Changing a minibinder for RNA 2',3'-cyclic phosphodiesterase

The target is RNA 2',3'-cyclic phosphodiesterase from Burkholderiales.

Target sequence: MPGQAGESLRLFYALWPDDNVRASLMGLQTLLQGRIVPQQNLHITLAFLGQQPAGALPALKDILRRLPKTRLGLTVDRMAYFNGNRIAWAGMHQTPEALFGLQRELARLLKEQGIACDDKGKFKPHVTLARDAAPPPDTFFTPFTWEANRVALVQSLTKAGGPVYTVLAERAIDQDVTVQDAAGAAARES

Starting binder sequence: MPRVLSEEEYRRLRREIARLIREAQAEVRRLAEEGRAEEALEVVRSLGERLARLAARAQRVPSGLSLRSLLGLIYRFYLDGSAEYVRRKAQ

Computed backbone of the complex, before any changes:
């Protein structure tokens, strides 16, 4: 009898930057030493789900639909370092309360659906800029604003060159419900 | 097509740029703290001219971005940020 292995996906939810924000984050990466995170991979993780069965995707996409409408203006004005992990990162001196609220509601919805997520420790929103890195230099830079309205459900694939991220679905959280599947996003008329 | 820098060449370029910015910003901070705002702004202008000469090379970084575009990001974040710092200190 051939084995019946269920498909398993490594998944997370993230704030997903647009191209302008990606370019700004690339500007910060210029001065870093280490393994620079590719621009297409830059994000703020909201919830890491680990390995999930593919059958969970409908529920995970429904959770995107159910996130509250909110507007998030993030002022990116900090570069810092997680010494234990050797990660250089970008963040905010003052994180909007609405971002903490969004993360808490996401965690609540996941728990309601019985979906395990990594909830150890406090939520520390950040963009990883470089791994295996030296501490960022002591410089000052012009803060920029990220209008963080896109939440994505993302699959992580491990490749020889590092992780490859595929957005499976996303939602604009500053509007009433709109969820798009990443495979072209455009519906073909029939 | 402009040549794409190797990963090693790009790492060396980033180290050189980082050194130039760190040295300039240390000087800018010192001059601004001494109330010498015009001299601090001249340091920023001089850094900008050095980086503009690097941008004249028709090369690309491994991401495919032109060197000119990369240095444009550096101008926006580090040179404008330095000038803003000086002006704020002068108030």
């Amino acid at each position: 009898m051939p084995g019946q292995a269920g498909e398993s996906l490594r998944l997370f939810y993230a704030l997903w930057p647009d191209d302008n924000v990606r370019a700004s984050l690339m500007g910060l990466q210029t001065l870093l030493q280490g393994r620079i995170v590719p621009q297409q991979n830059l994000h703020i993780t909201l919830a890491f789900l680990g390995q999930q069965p593919a059958g969970a995707l409908p529920a995970l996409k429904d959770i995107l639909r159910r996130l509250p409408k909110t507007r998030l203006g993030l002022t990116v004005d900090r570069m810092a370092y997680f010494n234990g992990n050797r990660i250089a990162w970008a963040g905010m001196h003052q994180t909007p309360e609405a971002l903490f609220g969004l993360q808490r509601e996401l965690a609540r919805l996941l728990k309601e659906q019985g979906i395990a997520c990594d909830d150890k420790g406090k939520f520390k929103p950040h963009v990883t800029l470089a791994r295996d890195a030296a501490p960022p230099p002591d410089t000052f830079f012009t803060p920029f604003t990220w209008e963080a309205n896109r939440v994505a459900l993302v699959q992580s694939l491990t490749k020889a060159g590092g992780p490859v991220y595929t957005v499976l679905a996303e939602r604009a959280i500053d509007q009433d419900v709109t969820v798009q599947d990443a495979a072209g996003a455009a519906a073909r008329e029939s | 097509m402009p040549r794409v820098l190797s990963e090693e060449e790009y790492r060396r370029l980033r180290r050189e740029i980082a050194r130039l910015i760190r040295e300039a910003q240390a000087e800018v901070r010192r001059l601004a703290e001494e109330g010498r705002a015009e001299e601090a702004l001249e340091v920023v202008r001089s850094l900008g001219e050095r980086l503009a000469r690097l941008a004249a090379r028709a090369q690309r970084v491994p991401s495919g971005l032109s060197l000119r575009s990369l240095l444009g990001l550096i101008y926006r974040f580090y040179l404008d940020g330095s000038a803003e710092y000086v002006r704020r200190k002068a108030q």

Every structure and binding effect described here is predicted by computation, and none is measured.

1. What does S82->W, in the binder's third helix, do to the starting design? Result: It is predicted to weaken binding greatly. S82 only grazes the target's F140, and with tryptophan there, no reliable bound arrangement emerges. The large ring probably lacks room. The starting design remains the baseline, the design each variant is built on and compared with.

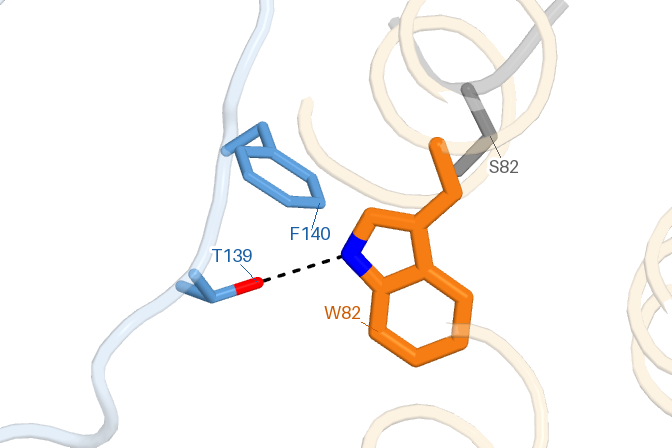
S82->W near target T139 and F140, with the old side chain gray, the new one orange and target residues blue. The close-ups each come from a single predicted structure, whose polar contacts are dashed; some don't hold up in repeat predictions, and the text doesn't count them.

2. How does the binder fare with R29->A in its first helix and I74->V in its third? Result: Predicted binding is essentially unchanged. A29 gives up arginine's salt bridge to target D138 but still touches F140, while V74 meets target T30 as isoleucine did. The salt bridge appears dispensable in this pairing. Neither change is kept.

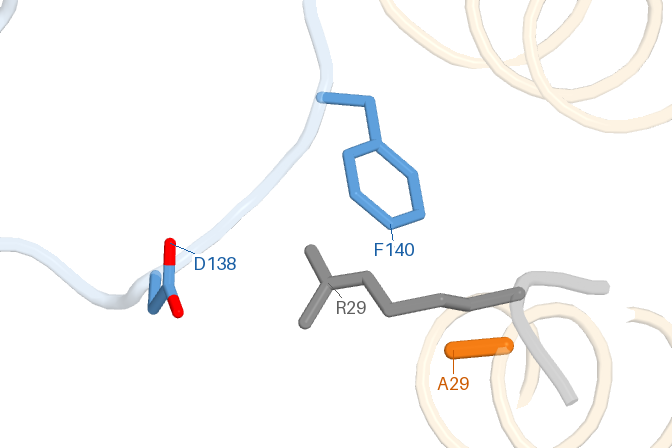
R29->A beside target D138 and F140.

3. What follows from Y78->E and S82->F, both in the third helix? Result: Predicted affinity decreases sharply. Y78 lies against target L31 and F141, and S82 skims F140, but the variant cannot be placed on the target with confidence. A charge facing hydrophobic residues could be responsible, as could another large ring at 82. The baseline stands.

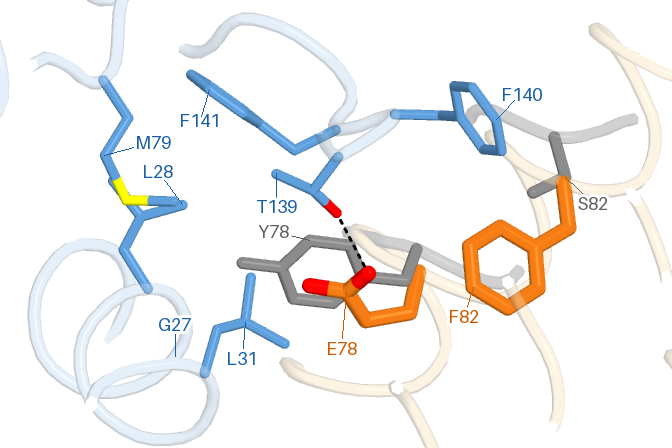
Y78->E and S82->F near target L31, F140 and F141.

4. What happens with Q25->V in the first helix and L73->V in the third? Result: Predicted binding stays about level, and neither change is kept. V25 loses glutamine's hydrogen bond to the target's F140 backbone, and V73 only brushes target A23, S24 and G27. Among other shifts, binder R14 and R22 gain hydrogen bonds to the backbone of target T30 and L31, respectively, which may offset the losses.

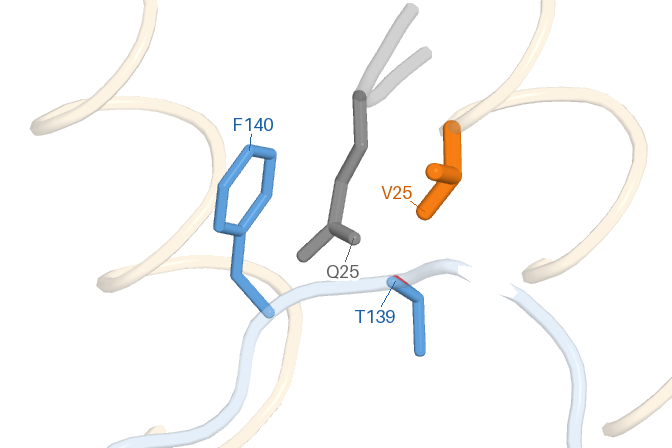
Q25->V beside target T139 and F140.

5. What is the effect of S63->N, in a binder loop? Result: Predicted binding is improved, and the variant becomes the baseline. S63 has a faint contact with target M26, whereas N63 has no persistent partner on the target in this model. Binder R76 also loses its hydrogen bond to target S24. The contacts do not explain the gain.

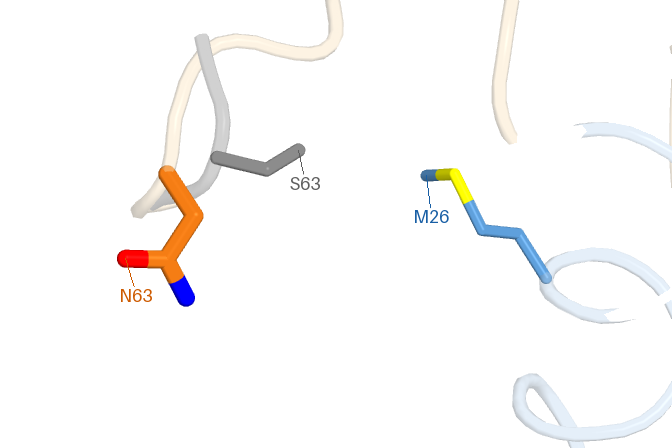
S63->N near target M26.

6. How do R14->H in the first helix and R76->F in the third affect the design? Result: The pair is predicted to diminish binding severely and is dropped. In the baseline, R14 hydrogen-bonds to the backbone of target L32, and R76's backbone bonds to target T142. The variant yields no dependable complex. Both changes replace a long, flexible, charged side chain with a ring, and either could be the cause.

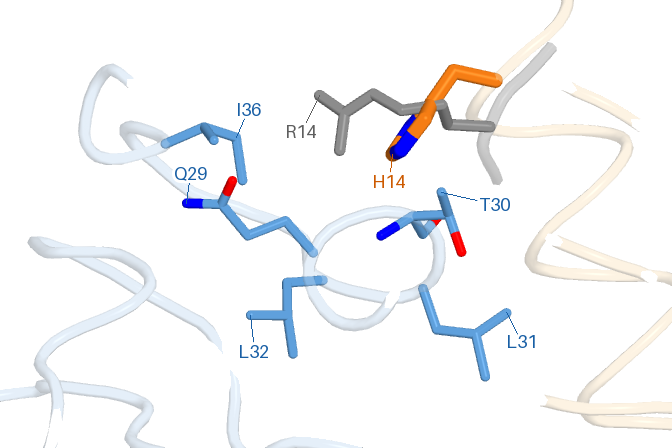
R14->H near target T30, L32 and I36.

7. What comes of A18->G in the first helix with F77->L in the third? Result: Predicted affinity increases, and both changes enter the baseline. G18 has less contact than alanine with target L31, while binder R14 and I17 now reach target T30. L77 leaves target S24, keeps G27 and F144, and adds F141, with its backbone still bonded to T142. Leucine may fit this hydrophobic patch better, or glycine may let the first helix settle closer.

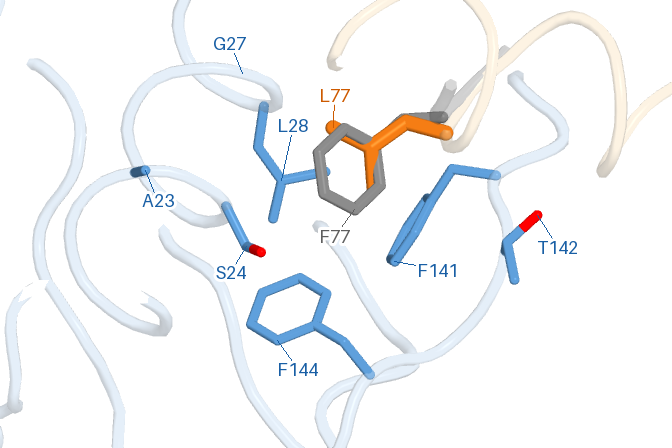
F77->L among target S24, G27, F141, T142 and F144.

8. What do L77->M and G81->Y do together in the third helix? Result: They are predicted to weaken binding substantially, so the baseline holds. M77 keeps leucine's contacts and adds target S24 and L28. Y81 spreads over target F140, F141 and T142 but loses glycine's backbone hydrogen bond to T142, and binder I17 leaves T30. Despite the added contacts, tyrosine may be too bulky here, though methionine's part is not isolated.

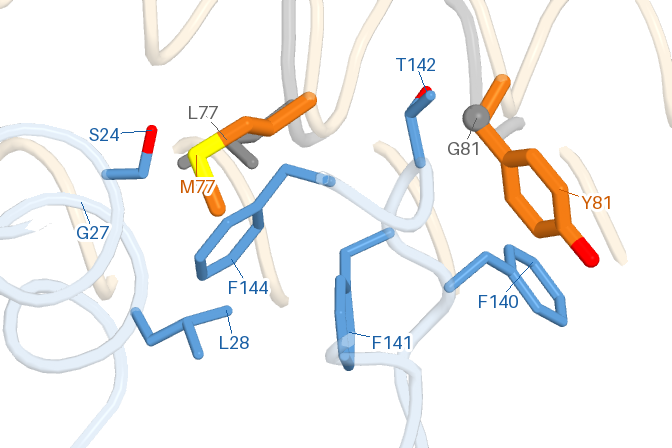
L77->M and G81->Y near target L28, F140, F141 and T142.

9. How does the design respond to I21->V in the first helix and G81->A in the third? Result: This variant is predicted to boost binding and becomes the baseline. V21 preserves the contact with target L31. A81 retains the backbone bond to target T142 and now also meets F140 and F141. A methyl group plausibly fills a small gap, and alanine favors helices more than glycine does, but valine may share the credit.

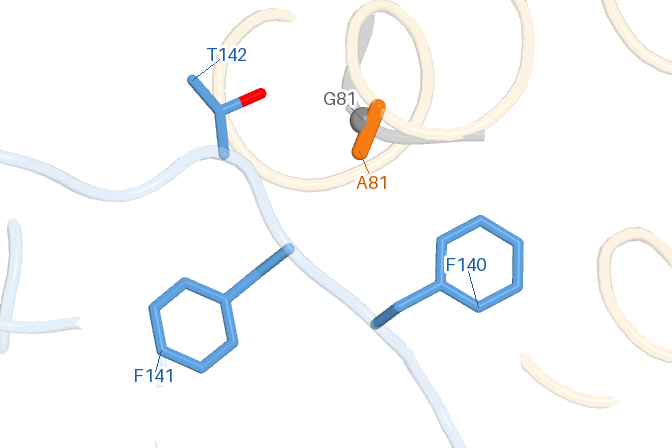
G81->A beside target F140, F141 and T142.

10. What does I74->P do within the third helix? Result: Predicted binding is greatly reduced, and the change is discarded. I74 touches target G27 and T30, while proline keeps only G27. Binder Y78 gains a hydrogen bond to the G27 backbone but leaves F140, and I17 leaves T30. Proline lacks the amide hydrogen a helix relies on, so it probably distorts this stretch.

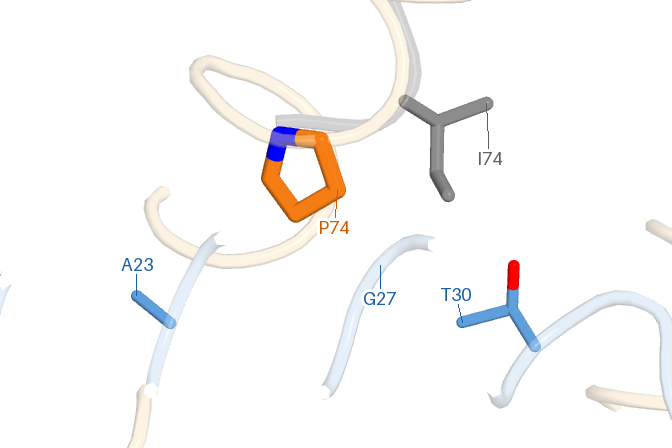
I74->P near target G27 and T30.

11. What about V21->A in the first helix with Y85->F in the third? Result: Predicted affinity decreases markedly, leaving the baseline in place. A21 scarcely reaches target L31, whereas F85 still rests against target F140. Some hydrogen bonds appear elsewhere, but binder L77 loses F141 and Y78 loses F140. Thinner hydrophobic packing at 21 is a plausible cause, although removing tyrosine's hydroxyl may also matter.

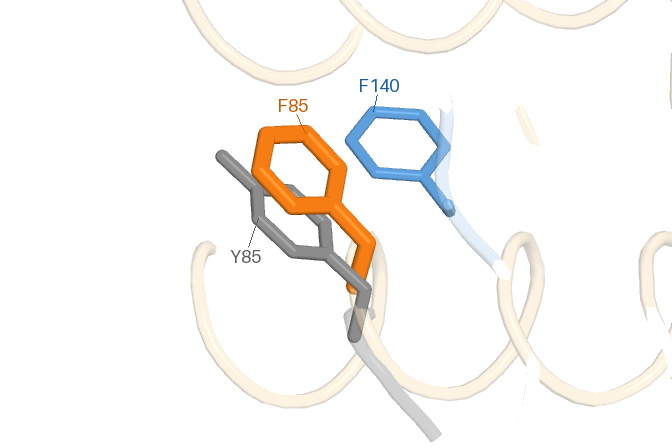
Y85->F beside target F140.

12. How does L70->F, in the third helix, turn out? Result: It is predicted to strengthen binding and joins the baseline. Leucine only skims target M26 and T30, while phenylalanine lies against both and against G27. The ring likely covers helix surface that leucine leaves underused. Binder R22 and Q25 also gain hydrogen bonds, to the target's L31 backbone and T139, respectively, although I74 loses T30 and A81 loses its bond to T142.

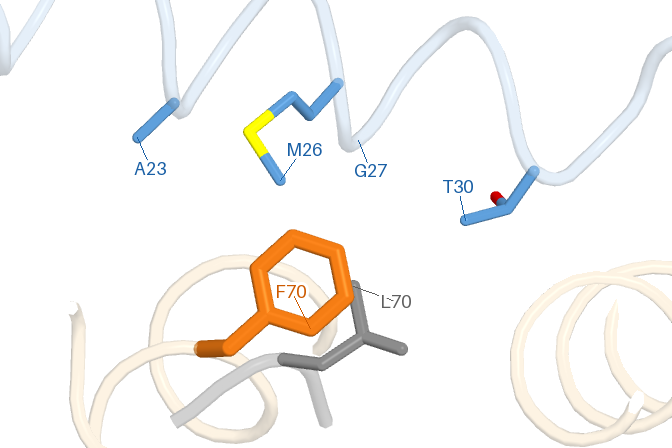
L70->F near target M26, G27 and T30.

13. What follows from Y10->I in the first helix? Result: Predicted binding is reduced, so tyrosine stays. Y10 makes only glancing contact with target M26, and I10 has no lasting target contact. Binder I74 regains T30, but R14 loses T30 and I36. Tyrosine may therefore help indirectly, by positioning the neighboring arginine.

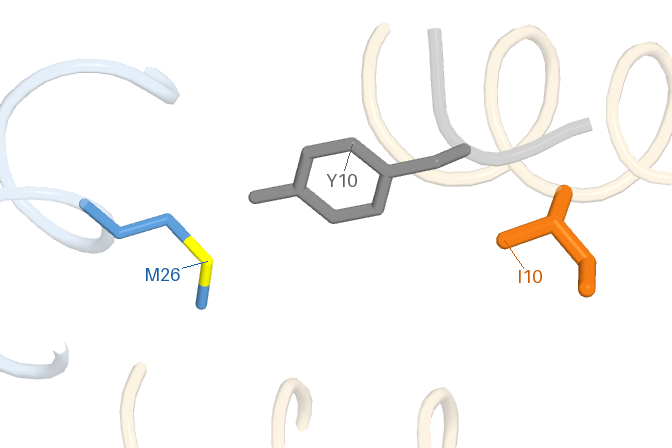
Y10->I near target M26.

14. What happens with L77->H in the third helix? Result: Histidine is predicted to diminish binding and is not kept. It holds leucine's contacts with target G27, L28 and F144 and the backbone pairing with T142, and it adds a hydrogen bond to the S24 backbone. However, it loses F141 and a further bond to T142. A polar ring seems less suited than leucine to this largely hydrophobic site.

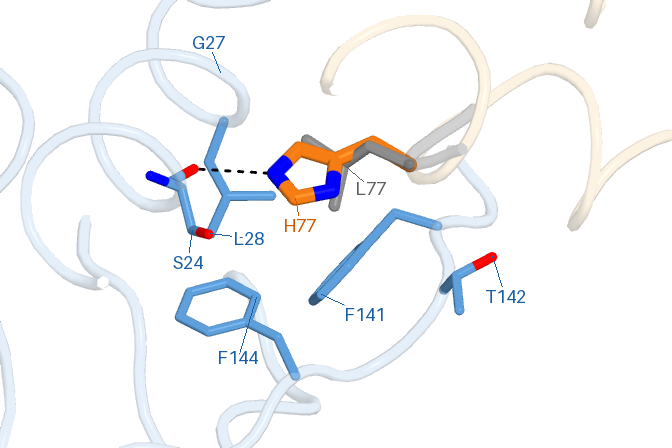
L77->H among target S24, L28, F141, T142 and F144.

15. How does L73->T, also in the third helix, compare? Result: Predicted affinity is about the same, and the baseline is retained. Leucine touches target A23 and S24, while threonine keeps only S24, and a few other contacts shift. Together with the earlier valine variant, this suggests that position 73 tolerates smaller side chains.

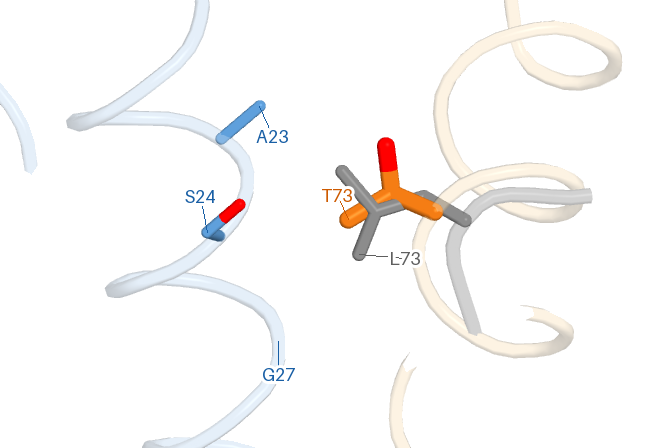
L73->T beside target A23 and S24.

16. What do G18->V and Q25->F do in the first helix? Result: Predicted binding is strongly reduced, and neither is adopted. V18 makes fuller contact with target L31. F25 lies against target T139 and F140 but cannot form glutamine's hydrogen bonds to them. Binder R14 and I17 both lose T30, and R14 loses I36. Added bulk at either position may push the helix away. Lost hydrogen bonds may contribute, though the earlier Q25->V variant tolerates such a loss.

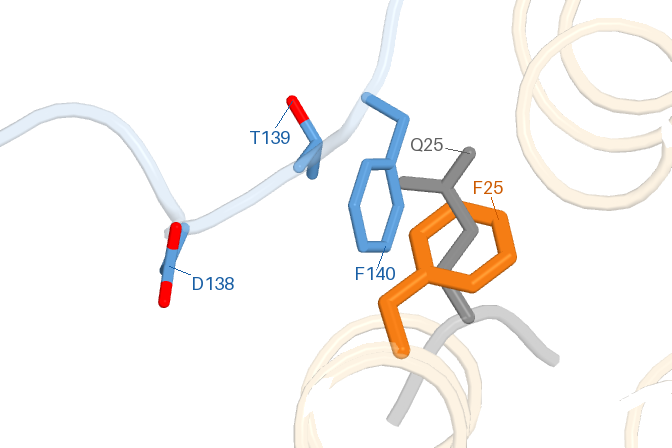
Q25->F near target D138, T139 and F140.

The best design overall is the variant from paragraph 12, carrying A18->G, I21->V, S63->N, L70->F, F77->L and G81->A. Its modelled interface is confident, and it is predicted to bind far better than the starting design. In this final model, binder N63 does touch target M26 and Q39.

Final binder sequence: MPRVLSEEEYRRLRREIGRLVREAQAEVRRLAEEGRAEEALEVVRSLGERLARLAARAQRVPNGLSLRSFLGLIYRLYLDASAEYVRRKAQ

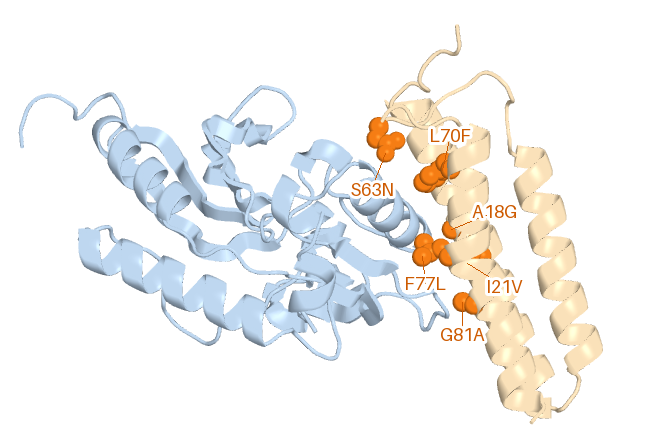
The final complex, with the target pale blue, the binder pale orange and side chains that differ from the start as orange spheres.

What does this target want from a binder? The predictions favor closely fitted, mostly hydrophobic side chains against two surfaces, the target helix from A23 to L31 and the stretch from F140 to F144. On the binder's third helix, they favor phenylalanine at 70 over target M26, G27 and T30, and leucine at 77 against F141 and F144 with its backbone bonded to T142. Tyrosine at 78 covers target L31 and F141, and small residues appear to suit 81 and 82.

On the first helix, the favored design has glycine at 18 and valine at 21 facing target L31, and it keeps Y10 and R14. Binder Q25 and R29 supply polar contacts but seem replaceable by smaller residues, as does L73. Asparagine is favored at 63 for no clear reason.

The predictions argue against tryptophan at 82, proline at 74, histidine at 77 and isoleucine at 10. With less certainty, because these changes come in pairs, they also disfavor a negative charge at 78, alanine at 21, valine at 18, rings at 14, 25, 76 and 81, methionine at 77 and phenylalanine at 82 or 85.